A glutamine flanked by leucines sits midway along the helical stretch that forms most of this site. The target is a two-component response regulator from Cytophagales, possibly just one domain of it, and the binder is a nanobody of 116 residues. All structures here are predictions, and every change in binding is a model's judgment of a predicted interface, with nothing measured.

The target sequence is MATTFCKIVWLIDDDEVAIYIHEKIIHAQQFTEKVITYITIDESLASLQLATQSLNISFPDIIFLDMEMPGLDGWDFIAAFQNLPENVKEKCQLYMLSSSVDESDVQRARQFRDVCSFISKPLTTGVLQEIKASAASTRQ

The starting nanobody is QVQLQESGGGLVQAGGSLRLSCAASGNISSRYLMGWYRQAPGKEREFVAGIINSVLYYADSVKGRFTISRDNAKNTVYLQMNSLKPEDTAVYYCAAQDVLLMKTYWGQGTQVTVSS

Here is the predicted structure of the unmutated complex.
């Protein structure tokens, strides 16, 4: 019986081709049981709020958040995420994705303690393996 | 400031229909998740239906029977409730949820009573 690393991953990215590619890589690594995708920050934040109510939407274990979004952007998502109760946030790992990772964005991201890492796109099998390995060592 | 005014509640027999309306006044900035919650006596308030942009959300207990819609020109959200059951009896609250601040503005509620 094959087991996955986690149950629910969110992909938040307005590029549907990137979503398709990342979803395939995530499933090929048996990383999660389910991938849920959002192409706007507005819809992802609405779903996030409803998930805190534990009704129709399961709260994600991992979020891969593209920072370059039209309208509301990845930083808007992070700020809203910070407004959630701590007991809800602590079971979710938030990863930022960007095509270009410059130092000012890295420093800005470090101001948000709920952000696990800032990752250069594309999401790779190696990055997924590192996430799995990191979780195994922290469970000690 | 967001103020919400519900209307359309009342008494209806099982199998019947009602349409709730929620007119929002004030500036609905950016994007709000507009929706409906309900609270039966002695129970916690529960989510019924919501809408943001063109995306619709429904509680499992109402899927296929209730339809949420929005008229942006009138700044109004509607809940069409069909095939009503006694267990749908509750006070129905309109909610405007600011997804950036994670803050909810509530209406005063409207009673829906479904008799057998």
């Amino acid at each position: 019986m094959a087991t996955t690393f986690c149950k629910i991953v969110w992909l938040i990215d307005d590029d549907e081709v990137a979503i398709y590619i990342h979803e395939k890589i995530i499933h090929a690594q048996q990383f999660t049981e389910k991938v849920i995708t959002y192409i706007t920050i507005d819809e992802s934040l609405a779903s996030l709020q409803l998930a805190t109510q534990s009704l129709n939407i399961s709260f994600p274990d991992i979020i891969f958040l593209d920072m370059e979004m039209p309208g509301l952007d990845g930083w808007d998502f992070i700020a809203a995420f910070q407004n959630l109760p701590e007991n809800v946030k602590e079971k979710c790992q938030l990863y930022m994705l960007s095509s270009s990772v410059d130092e000012s964005d890295v420093q800005r991201a470090r101001q948000f303690r709920d952000v696990c890492s800032f990752i250069s796109k594309p999401l790779t099998t190696g990055v997924l393996q590192e996430i799995k390995a990191s979780a195994a060592s922290t469970r000690q | 400031q967001v103020q919400l005014q519900e209307s359309g509640g009342g008494l209806v027999q099982a199998g019947g229909s009602l349409r709730l309306s929620c007119a929002a006044s004030g500036n609905i900035s950016s994007r709000y998740l507009m929706g409906w919650y309900r609270q039966a006596p002695g129970k916690e308030r529960e989510f019924v239906a919501g809408i943001i942009n063109s995306v619709l959300y429904y509680a499992d207990s109402v899927k296929g029977r209730f339809t949420i819609s929005r008229d942006n020109a009138k700044n109004t959200v509607y809940l069409q409730m069909n095939s009503l059951k006694p267990e749908d009896t509750a006070v129905y609250y309109c909610a405007a949820q600011d997804v950036l601040l994670m803050k909810t503005y509530w209406g005063q509620g409207t009673q829906v009573t479904v008799s057998s």

Numbering runs sequentially along each chain, without an antibody scheme. That glutamine is the target's Q49, and the helical stretch runs from D42 to Q53. At the start, the nanobody's L33, F47 and Y57 gather around the target's L50, while I52 and V55 cover the acidic end, D42 and E43. From CDR3, Q97 rests on Q49, V99 lies over L45 and A46, and L100 and M102 reach toward the target's L72, N83 and L84. The framework residue Y37 hydrogen bonds to the target's Q53.

The first variant, T104R in CDR3, is less likely to bind, by the model. The threonine only grazes the target's Q49, and the arginine does no more with Q53. Although the binder's Q97 gains a hydrogen bond to Q49 and its D60 meets the target's N56, L100 loses both its packing on L72 and its backbone hydrogen bond to N83. The cost may therefore lie in a disturbed CDR3 loop.

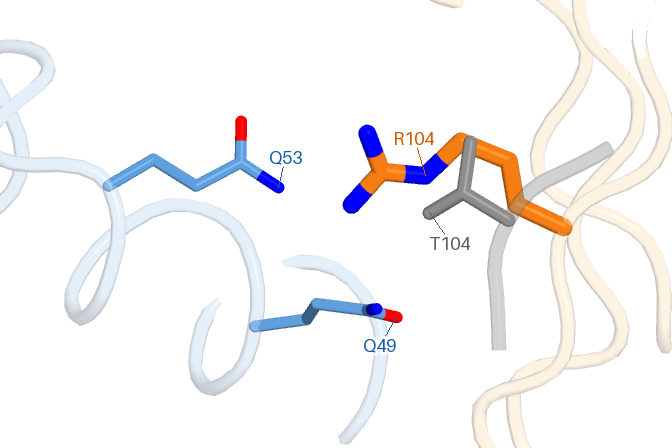
T104R beside the target's Q49 and Q53, with the old side chain in gray, the new one in orange and target residues in blue. Here and below, any dashes link polar atoms that lie close in one sampled model; a bond that most other predictions lack is treated as absent in the text.

V99A, also in CDR3, lowers the predicted likelihood of binding. Valine covers the target's L45 and A46, whereas alanine touches L45 and Q49 and leaves A46. The binder's L100 picks up L45 but gives up its backbone bond to N83, and Y57 comes off A46. A lone methyl group is probably too little to fill this nonpolar spot.

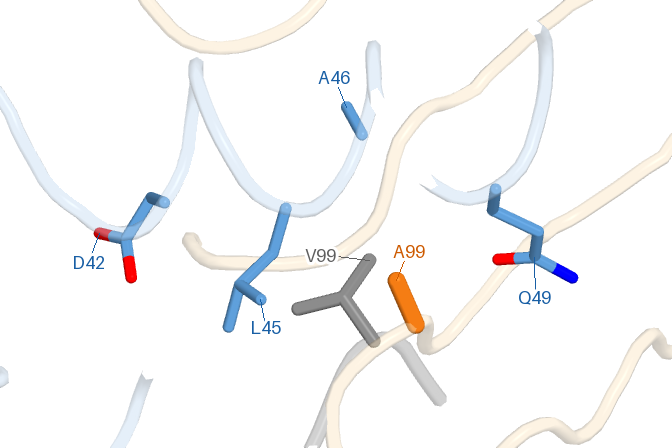
V99A with the target's D42, L45, A46 and Q49.

With Y58T in CDR2, the model's verdict hardly moves. Both tyrosine and threonine merely brush N56 in a target loop, so the ring appears to contribute little. The starting design remains the running best.

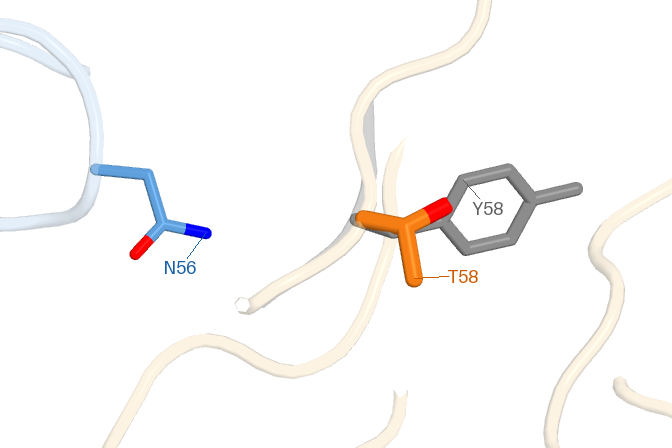
Y58T near the target's N56.

V99K makes binding far less likely, according to the model. No reliable pose emerges, so there are no new contacts to inspect. Presumably a charged amine is hard to accommodate where valine lay against the target's L45 and A46, even with the acidic D42 nearby.

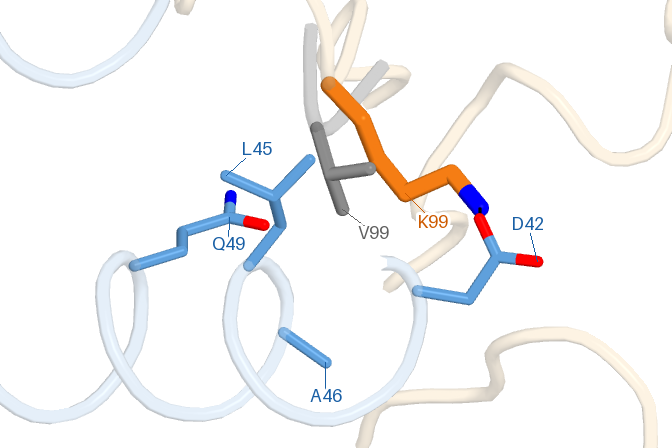
V99K with the target's D42, L45, A46 and Q49.

In CDR1, L33V gives a variant the model finds less likely to bind. Leucine spans the target's A46 and L50, but valine, shorter by a carbon, reaches only A46. Being hydrophobic seems insufficient here without the length to meet L50.

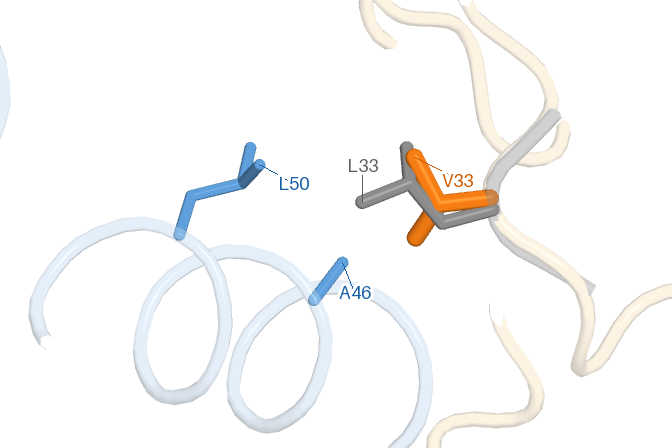
L33V with the target's A46 and L50.

Q97N in CDR3 is more likely to bind, by the model, and becomes the running best. The mutation keeps the amide and removes a methylene, and the asparagine lies against the target's Q49 just as the glutamine did. A shorter, less flexible side chain may fit more comfortably, but the contacts at this position do not explain the gain.

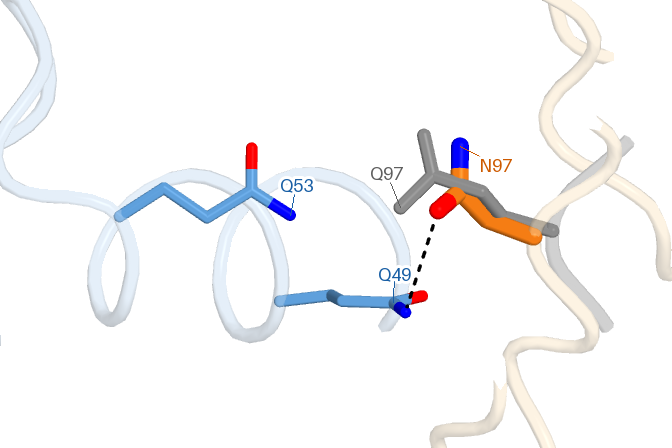
Q97N with the target's Q49 and Q53.

On that background, A59M in CDR2 leaves predicted binding essentially unchanged. The much longer methionine only skims the target's N56, as alanine did, which suggests a position at the rim with little to grip. It is not kept.

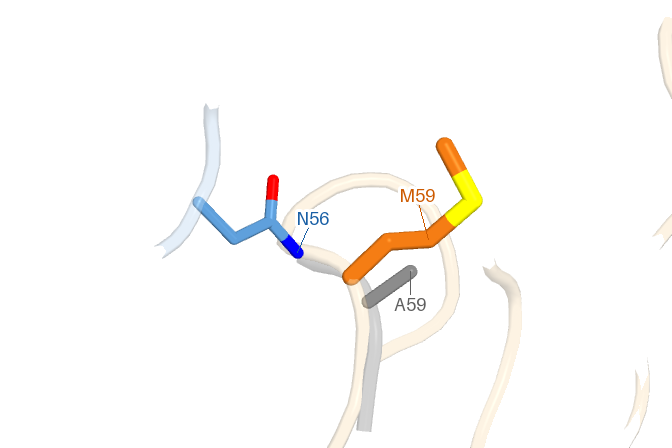
A59M near the target's N56.

V55T, also in CDR2, is about as likely to bind as the running best, in the model's view. Threonine has valine's shape and preserves the packing on the target's E43, adding a hydrogen bond to it, while the binder's Y57 loses touch with A46. These may offset each other, or a bond to a solvated glutamate may be worth little. Valine stays.

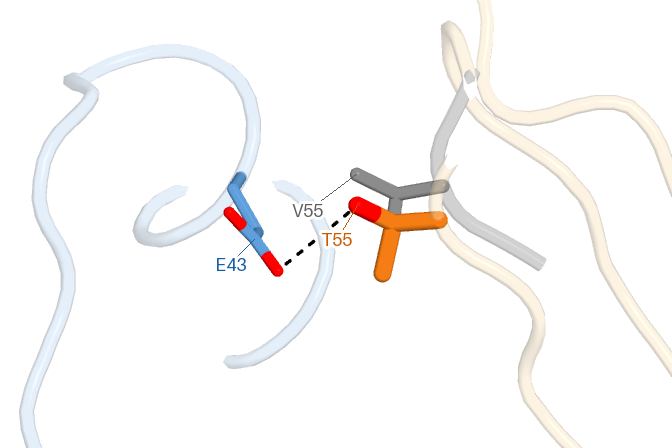
V55T against the target's E43.

The model sees no real difference with Y57H. This CDR2 tyrosine lies against the target's A46, L50 and I57 and hydrogen bonds to S47 and the backbone of E43, while histidine retains only the contact with L50. That so much can go without penalty is surprising, and hints that a ring against L50 is the useful part. The tyrosine is retained.

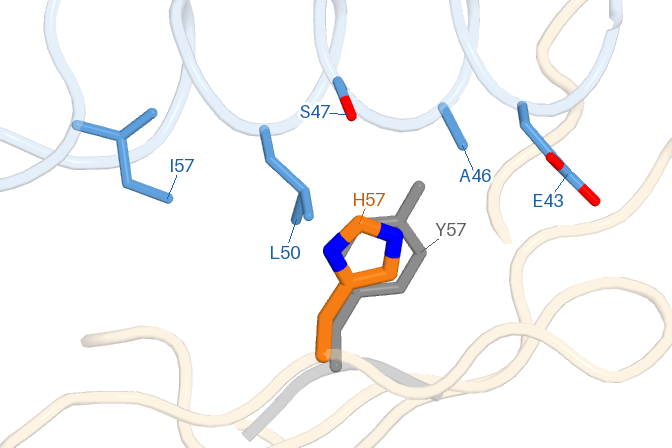
Y57H with the target's E43, A46, S47, L50 and I57.

Y58F and D98R, made together in CDR2 and CDR3, reduce the modelled chance of binding. Position 58 loses its faint touch on the target's N56, and arginine at 98 grazes Q49 much as aspartate did. Elsewhere the binder's R31 meets the target's L72 and N97 hydrogen bonds to Q53, so the contacts offer no clear reason for the drop. The earlier tolerance of threonine at 58 casts suspicion on the charge reversal, but neither mutation is tested alone.

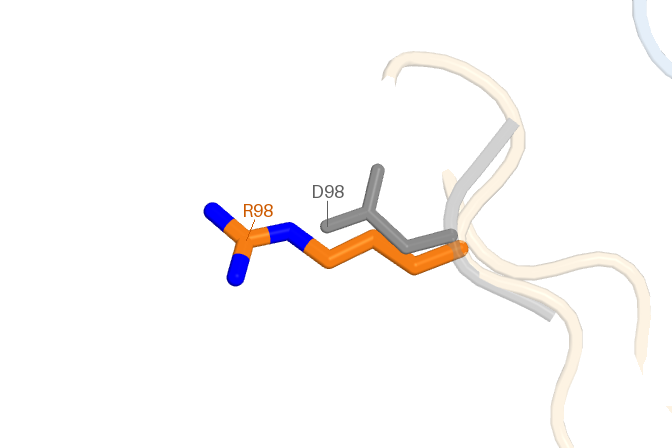
D98R, with no target residue near enough to be drawn.

For L33K, the model judges binding much less likely. It cannot place the nanobody on the target with any confidence. Lysine has length to spare, but it would bring a charge onto the target's A46 and L50, which cannot compensate it. Taken with L33V, this suggests the position needs both reach and a nonpolar tip.

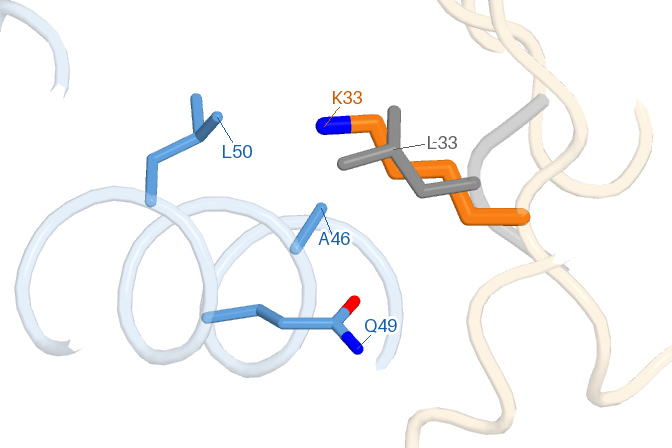
L33K with the target's A46, Q49 and L50.

Pairing N97Q with T104V in CDR3 yields a variant less likely to bind, by the model. The restored glutamine still rests on the target's Q49. In the running best, T104 hydrogen bonds to Q49, which valine cannot do without a hydroxyl, and the bond from the binder's N53 to the target's D42 also disappears. Undoing Q97N could by itself account for the decline, so valine's share is uncertain.

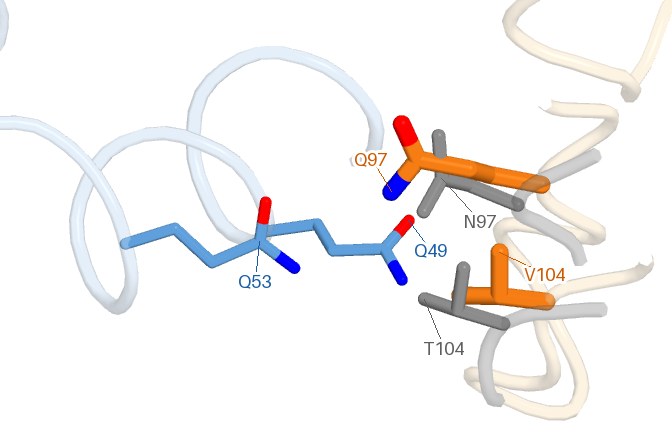
N97Q and T104V with the target's Q49 and Q53.

I52L in CDR2 combined with T104S in CDR3 raises the predicted likelihood of binding, and both pass into the new running best. Leucine stays on the target's D42 but lets go of A46. Serine keeps the hydrogen bond to Q49 and adds one to Q53, which the binder's N97 now bonds to as well. Meanwhile the binder's N53 loses its bond to D42, and Y57 its bonds to E43 and S47. The richer polar network around the target's glutamines plausibly outweighs those losses, though the credit cannot be divided between the mutations.

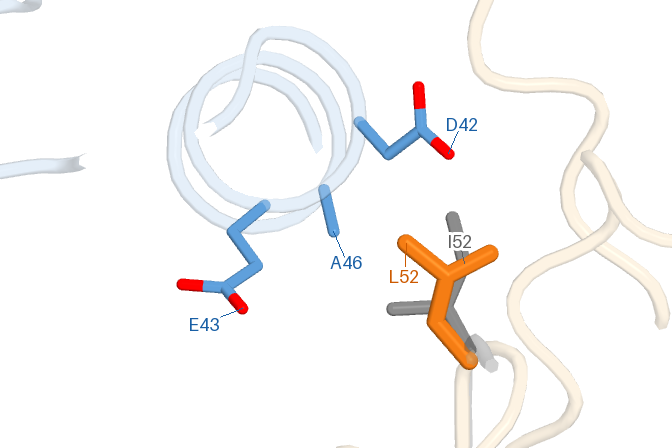
I52L with the target's D42, E43 and A46.

L100M in CDR3 comes out level with the running best in the model. Methionine trades leucine's contact with the target's L72 for one with D76, and the backbone hydrogen bond to N83 survives. Either sizeable nonpolar side chain seems able to hold the loop in place, and leucine is kept.

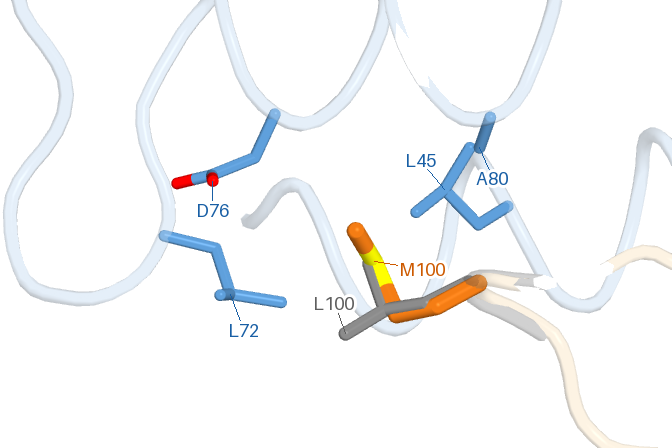
L100M with the target's L45, L72, D76 and A80.

With V99I, the nanobody is more likely to bind, by the model, and this variant takes over as the running best. Isoleucine preserves valine's packing on the target's L45 and A46 and extends to D42. Given the results for alanine and lysine, the likely explanation is that the spot rewards fuller coverage by an uncharged, nonpolar side chain.

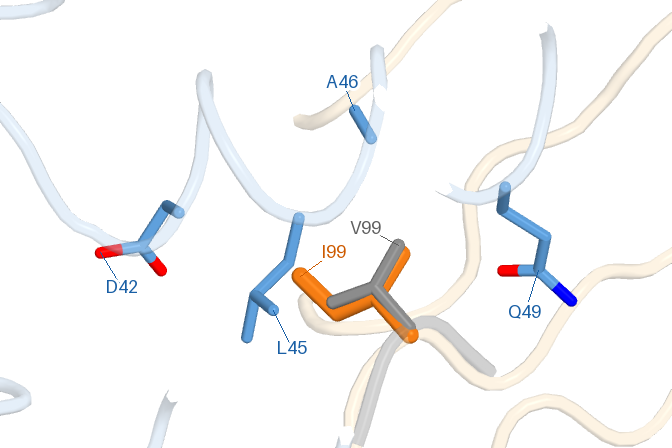
V99I with the target's D42, L45, A46 and Q49.

L100G leaves the design less likely to bind in the model's estimate. Glycine makes only glancing contact with the target's A80 and N83, and both the packing on L72 and the backbone bond to N83 are gone. The binder's I99 also slips off A46 and M102 off N83, although N97 gains a hydrogen bond to Q49. Since glycine has the same backbone bonding groups, the side chain of leucine or methionine probably helps by positioning the loop.

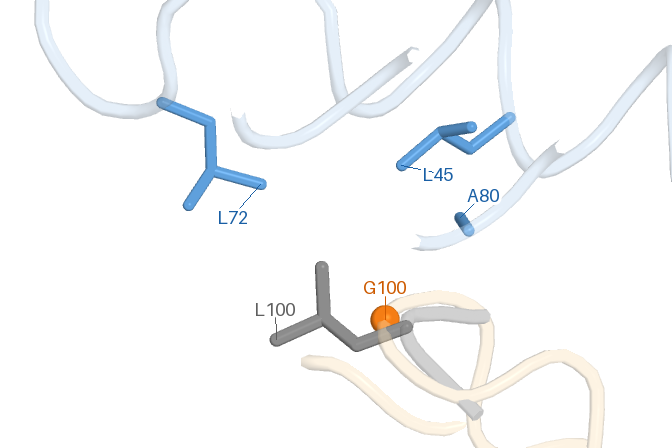
L100G with the target's L45, L72 and A80.

The best design overall is thus the V99I variant, which carries I52L, Q97N, V99I and T104S. By the model it is far more likely to bind than the starting nanobody, and its interface is predicted with confidence.

Its sequence is QVQLQESGGGLVQAGGSLRLSCAASGNISSRYLMGWYRQAPGKEREFVAGILNSVLYYADSVKGRFTISRDNAKNTVYLQMNSLKPEDTAVYYCAANDILLMKSYWGQGTQVTVSS

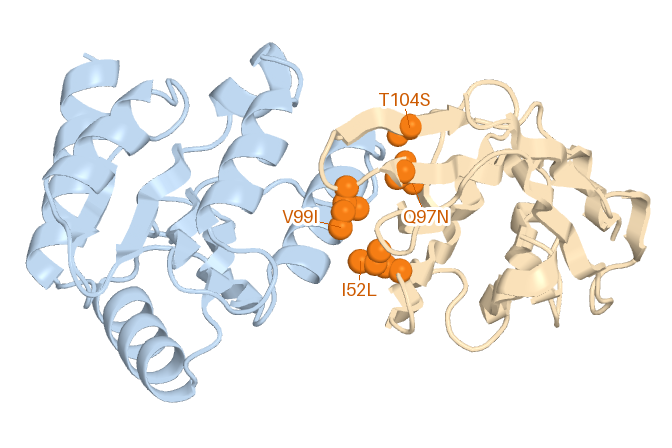
The whole final complex, with the target in pale blue, the binder in pale orange and side chains that differ from the start as orange spheres.

For this target, the predictions favor nonpolar cover over L45, A46 and L50, with compact polar groups alongside at Q49 and Q53. On the binder, that means leucine's reach at 33, isoleucine at 99, and leucine or methionine at 100, with its backbone bonded to the target's N83. Asparagine is preferred to glutamine at 97, and serine at 104 joins the same polar network, though its gain is seen only together with leucine at 52. The binder's M102, nestled among the target's L45, L48, A80 and L84, also carries much of the modelled interface, as do F47 on L50 and Y37 on Q53, but none of these is varied.

The model is more permissive in CDR2, accepting valine or threonine at 55, tyrosine or histidine at 57, and quite different sizes at 58 and 59. What it disfavors most is lysine at 33 or 99. It also argues against shrinking the side chains at 33, 99 or 100, against arginine at 104, and, less certainly, against arginine at 98.